A glutamate on a strand, with a target arginine nearby, is the most distinctive residue of this site, which also takes in several proline-bearing loops. The target is the phenol degradation protein meta from an unclassified Rhizobacter (possibly just one domain of it), and the binder is a nanobody.

Target sequence: MYSPLTYHYSRDPDHQYVWMVGVERERPNGVVSGLTYFSNSFGQPSAYAYVGQRLTDFSDWNRLYAQWTAGLIYGYKPPFDDKVPLNYRGFSPGLVLTVGWQLTPTLSTQVNVLGNSALMFQLSAVVP

Starting nanobody: EVQLVESGGGLVQAGGSLRLSCVASGIDNGLYRMAWYRQPPGNERDWVATIYQTLTGYADSVKGRFTVSRDNAKNTLYLQMNSLEPEDTATYYCWDILNDIWGQGTLVTVSS

This is the structural model for those sequences.
């Protein structure tokens, strides 16, 4: 089974000039997978490929969701390859924790926690 | 194969009520993210309502009058339409967003 693509546009508030775009597929059971392309804070083009789980069963907060993703970050190369943990030839493991708000059933906003160093504000829309 | 079949449309006088049904067949992953759209005669399809797990959302023009719900045991999505106005006249479609499948539509006519 295959879900519609979602486009993301976000701005990292810690760096104010970093942006991200990506696509994410959501399965009906809440499993997500995706690929993002972003500019890291050192000007290097970077990517994050991931899988994860969206959690939406918060009965008192029917617009609130949480999400975790895990995957592989590529693009932190010398001289900045020490700015992410476990970097090997530009590849690093990634874990992203997310709290989000469903603005409409097709449009959402979220805050992604990027390791211990950044928050990313994201808009997402469901596309057919 | 997943199919969606709408029913419950018809002619109703202004101020009346109508409940639309959308029955899913061949579906094994439930009615996860579903929407109602409507197409007034000679116009583009307009969003009416969406349900995502426990979340519901409505267009401003129908908020407070329409209610979307579902019965997972029957694989059926409902749209309860109250206080109908002539402007609600349209063909109503259900949409399974994640599978990108539309129903055939059911016509609702609201007379003055």

Numbering runs sequentially along each chain and follows no antibody scheme. Nothing here is measured: the structures are computed, and every effect on binding reflects how a prediction model judges the interface.

The glutamate is E26, and at the start it forms a salt bridge with binder R33, which also hydrogen bonds to the backbone of target P105. The binder's CDR2 lies against target R63, Q102 and P105, while CDR3 reaches target P4, P28 and P128. Each trial is compared with the parent, meaning the best design so far.

## Trial 1: positions 54 and 97

Changing T to K at position 54 and I to Y at position 97 improves the modelled interface. In CDR2, T54 only grazes target N62, whereas K54 rests against it. In CDR3, I97 skims target P4 and V126, while Y97 packs against T106 and V126. Binder R33 also loses its close approach to the like-charged target R54.

Longer side chains plausibly close gaps, but neither substitution can be credited alone. Both carry forward.

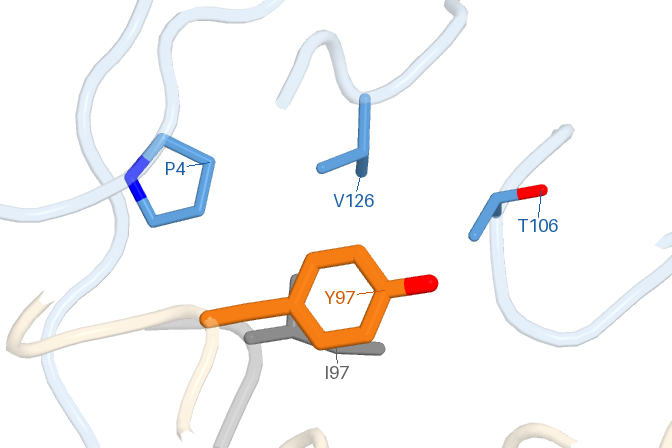
I to Y at position 97, with the old side chain gray, the new one orange, and target P4, T106 and V126 blue. Throughout, dashed lines are the polar contacts of just the one model drawn; some don't hold up in repeat predictions, and the text doesn't count them.

## Trial 2: positions 52 and 54

With Y to R at position 52 and K to V at position 54, the nanobody is predicted to bind far worse. The parent's Y52 hydrogen bonds to target E26 and lies against Q102 and P105, while its K54 meets target N62. The variant cannot be placed reliably, so its contacts are unknown. Either substitution could be responsible, and neither is kept.

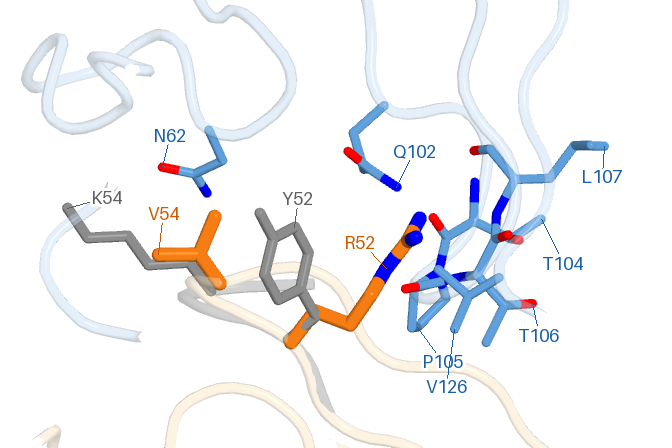
Y to R at position 52 and K to V at position 54, overlaid on the parent's pose near target N62, Q102 and P105.

## Trial 3: position 99

N to Y at position 99, in CDR3, is a predicted loss. N99 has no consistent partner on the target, and the variant's pose is uncertain, so the contacts don't explain the result. N99 stays.

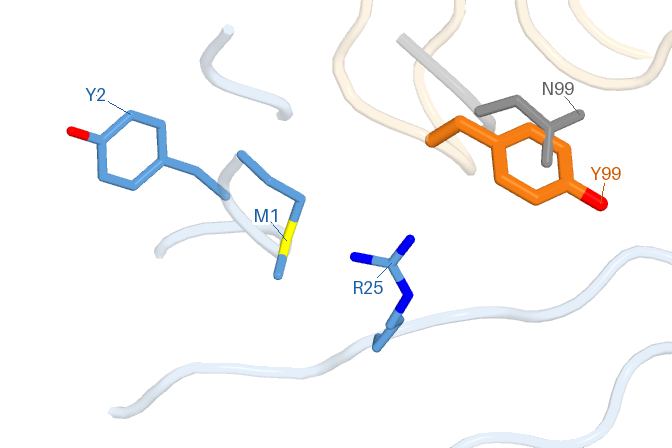
N to Y at position 99, with target M1, Y2 and R25.

## Trial 4: position 98

L to D at position 98 leaves predicted binding about the same. This CDR3 residue gives up packing against target P28 for a salt bridge with target R25. The new ion pair may only repay the lost packing and the cost of taking water from the charges. The parent keeps L98.

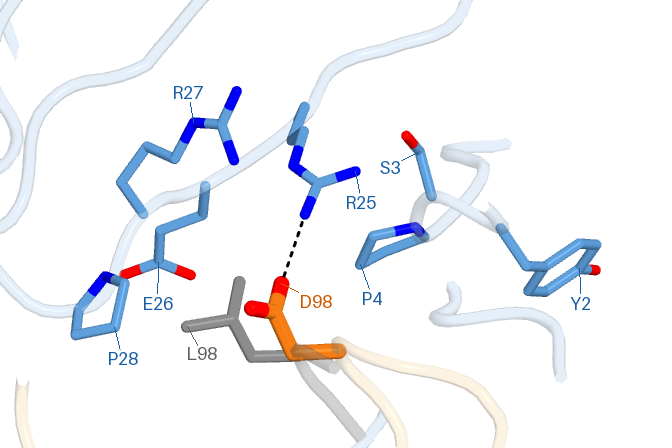
L to D at position 98, with target residues including P4, R25 and P28.

## Trial 5: position 29

After N to S at position 29, in CDR1, the modelled interface is essentially unchanged. N29 touches target P28, while the shorter serine makes no lasting contact, and binder L98 picks up packing against target R25. Either the N29 contact matters little or the new one offsets its loss. The substitution is not retained.

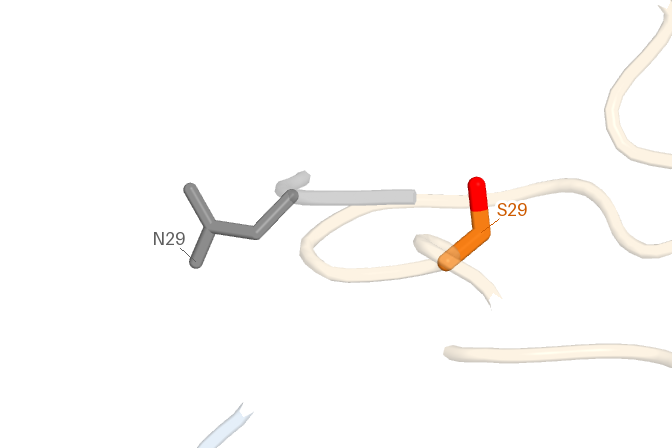
N to S at position 29, with the parent overlaid on the new pose and no target residue near enough to draw.

## Trial 6: position 52

Y to Q at position 52 is predicted to weaken binding greatly. The tyrosine's contacts with target E26, Q102 and P105 give way to an unreliable pose. Glutamine can hydrogen bond, but it lacks the ring's reach and flat face. Arginine also lacks that ring, so a need for aromatic packing would fit trial 2 as well. Y52 remains.

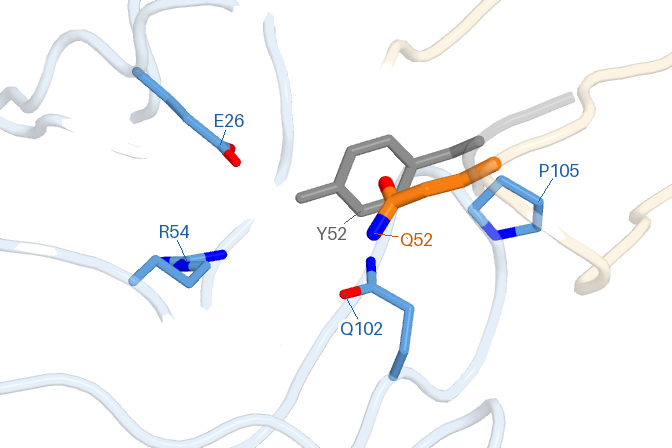
Y to Q at position 52, with target E26, R54, Q102 and P105.

## Trial 7: position 97

The modelled interface deteriorates with Y to V at position 97. Y97 covers target T106 and V126, and the valine variant finds no dependable placement. Valine is probably too short, consistent with the marginal contacts of the original isoleucine. Y97 is kept.

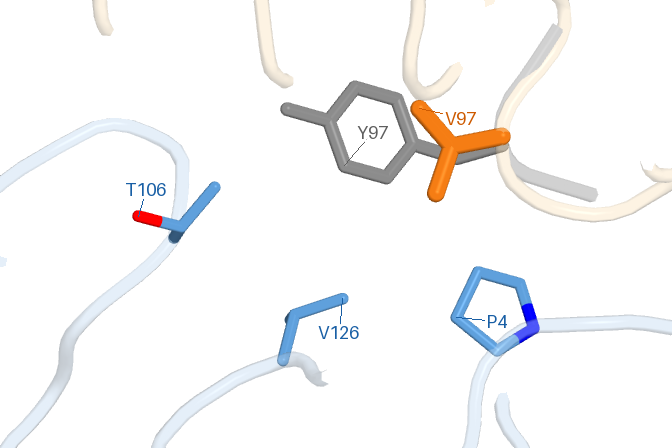
Y to V at position 97, overlaid on the parent's pose beside target P4, T106 and V126.

## Trial 8: position 32

Y to S at position 32, in CDR1, is predicted to destabilize the complex. Y32 lies along target E26, R27 and P28 and hydrogen bonds to E26; with serine, the binding mode is unclear. A side chain that small presumably cannot cover this stretch, and the parent stands.

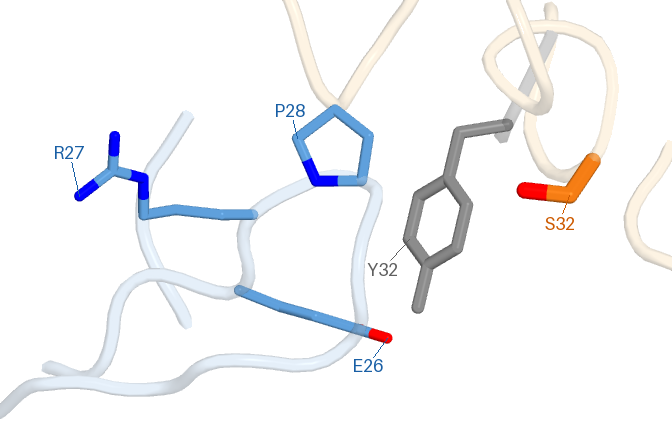
Y to S at position 32, with target E26, R27 and P28.

## Trial 9: position 51

I to L at position 51 brings a large predicted loss. I51 only brushes target P105, and the variant has no trustworthy pose, so direct contacts offer little explanation. The β-branched isoleucine may help shape CDR2 and position its neighbour Y52. It stays in place.

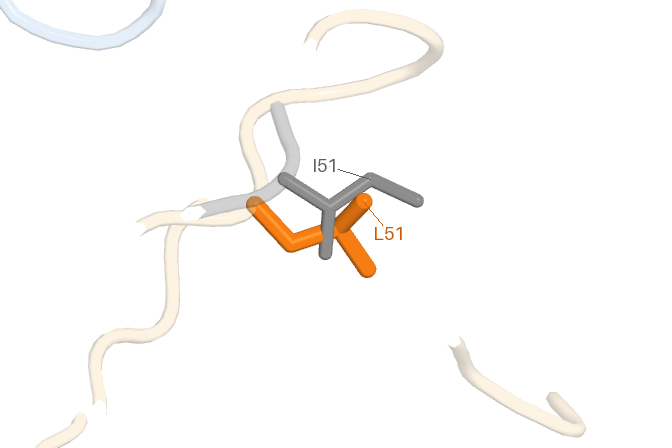
I to L at position 51, with no target residue close enough to show.

## Trial 10: position 53

Q to R at position 53, in CDR2, is predicted to strengthen binding. Both side chains pack against target T56, so the contacts show no clear cause. A positive charge might suit the acidic target residues in the area, such as D57 and E26. R53 joins the parent.

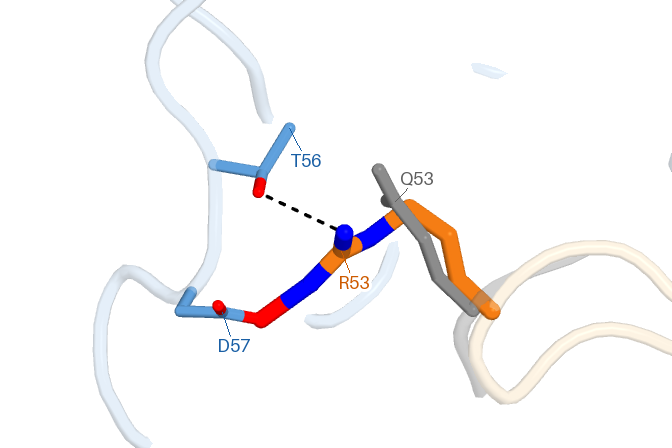
Q to R at position 53, with target T56 and D57.

## Trial 11: position 98

Predicted binding holds level with L to Q at position 98. Glutamine sits against target P28 as leucine does, and binder Y32 gains packing against target R27. Together with the aspartate result, this suggests that the position tolerates polar side chains. L98 remains.

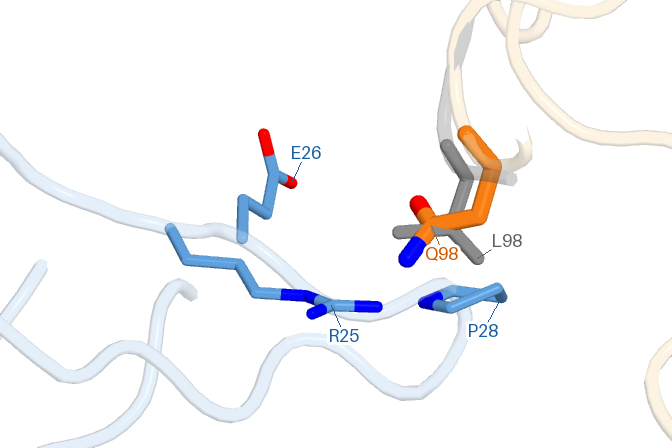
L to Q at position 98, with target R25, E26 and P28.

## Trial 12: position 50

With T to I at position 50, in CDR2, the design is predicted to bind worse. Both residues contact target P105, and the differences lie elsewhere. Binder R33 recovers a salt bridge with target E26 that this parent lacks, but also approaches the positive target R54, while binder L98 leaves target P28. The bulkier isoleucine may shift the nanobody at a cost that the bridge cannot cover. T50 is retained.

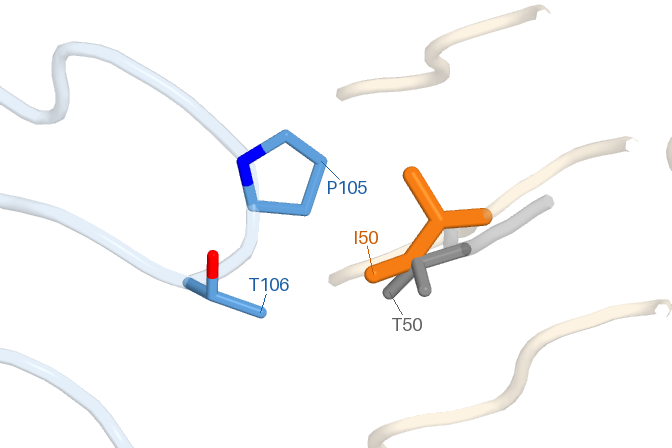
T to I at position 50, with target P105 and T106.

## Trial 13: position 55

L to Y at position 55 is predicted to destabilize the complex severely. This CDR2 leucine nestles against target R63 and Q102, whereas the variant cannot be positioned with confidence. The ring may be too large or too rigid for the space, and L55 stays.

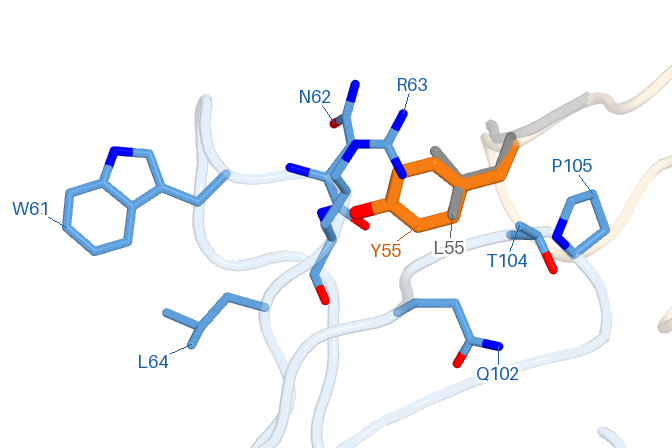
L to Y at position 55, overlaid on the parent's pose near target N62, R63, Q102 and P105.

## Trial 14: position 33

The modelled interface deteriorates sharply after R to Y at position 33, in CDR1. The parent's R33 hydrogen bonds to the backbone of target P105 and leans on V126, and no reliable pose emerges with tyrosine. A neutral, rigid ring probably cannot stand in for arginine's flexible chain and charged tip. R33 is kept.

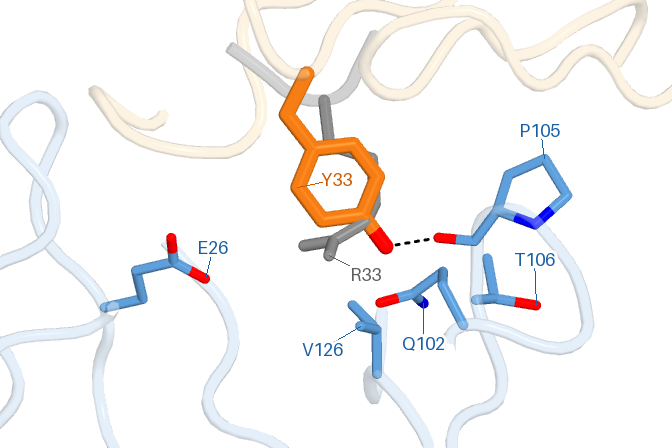
R to Y at position 33, with target E26, Q102, P105, T106 and V126.

## Trial 15: position 32

Y to F at position 32 gives a large predicted gain. Removing the hydroxyl ends the hydrogen bonds to the side chain and backbone of target E26, but the ring still lies against E26 and P28 and also meets R27. Meanwhile binder R33 regains its salt bridge with E26, and binder Y52 now packs against that glutamate.

One reading is that the hydroxyl competes with better partners for E26. Given the predicted loss with serine, the ring seems to be the useful part. F32 carries forward.

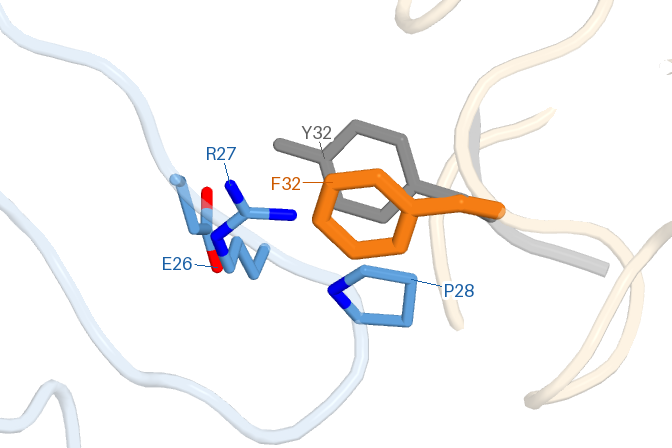
Y to F at position 32, with target E26, R27 and P28.

## Trial 16: position 55

L to R at position 55 is predicted to weaken binding by a wide margin. L55 contacts target N62, R63 and Q102 in this parent, and the variant's placement is unresolved. Repulsion from target R63 may contribute, but neutral tyrosine also fares badly, so a tight fit is the simpler shared explanation. The parent is unchanged.

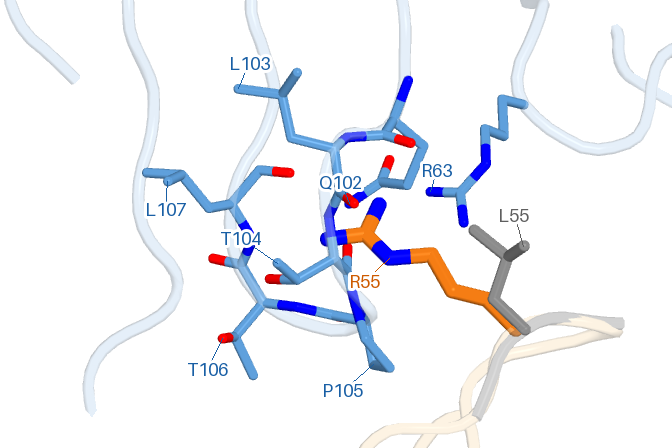
L to R at position 55, overlaid on the parent's pose near target R63, Q102 and P105.

## What the predictions favor

The best design overall comes from trial 15 and differs from the start by F32, R53, K54 and Y97. It is predicted to bind far better than the starting nanobody, though confidence in its modelled interface is only moderate.

Final nanobody: EVQLVESGGGLVQAGGSLRLSCVASGIDNGLFRMAWYRQPPGNERDWVATIYRKLTGYADSVKGRFTVSRDNAKNTLYLQMNSLEPEDTATYYCWDYLNDIWGQGTLVTVSS

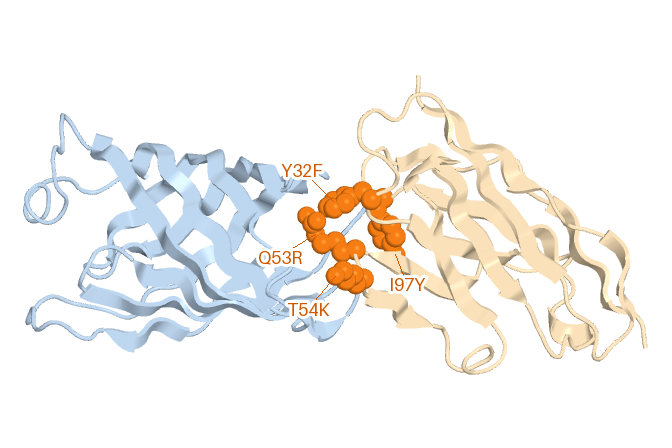
The final complex, with the target pale blue, the binder pale orange, and side chains that differ from the start as orange spheres.

The predictions favor surrounding target E26 with rings and positive charge. On the binder, that means phenylalanine at 32, tyrosine at 52, and arginines at 33 and 53, both of which form salt bridges with E26 in the final model. They also favor leucine at 55 against target N62, R63 and Q102, and a large aromatic at 97 over target T106 and V126. Binder K54 is never tested alone, and binder W95, which rests on target P128, is never varied.

Binder positions 29 and 98 accept the substitutions tried with little predicted effect. The modelled results argue against removing the rings at 32, 52 or 97, putting larger side chains at 50 or 55, or replacing R33 with tyrosine. They also favor keeping I51 and N99, even though these make little or no contact with the target.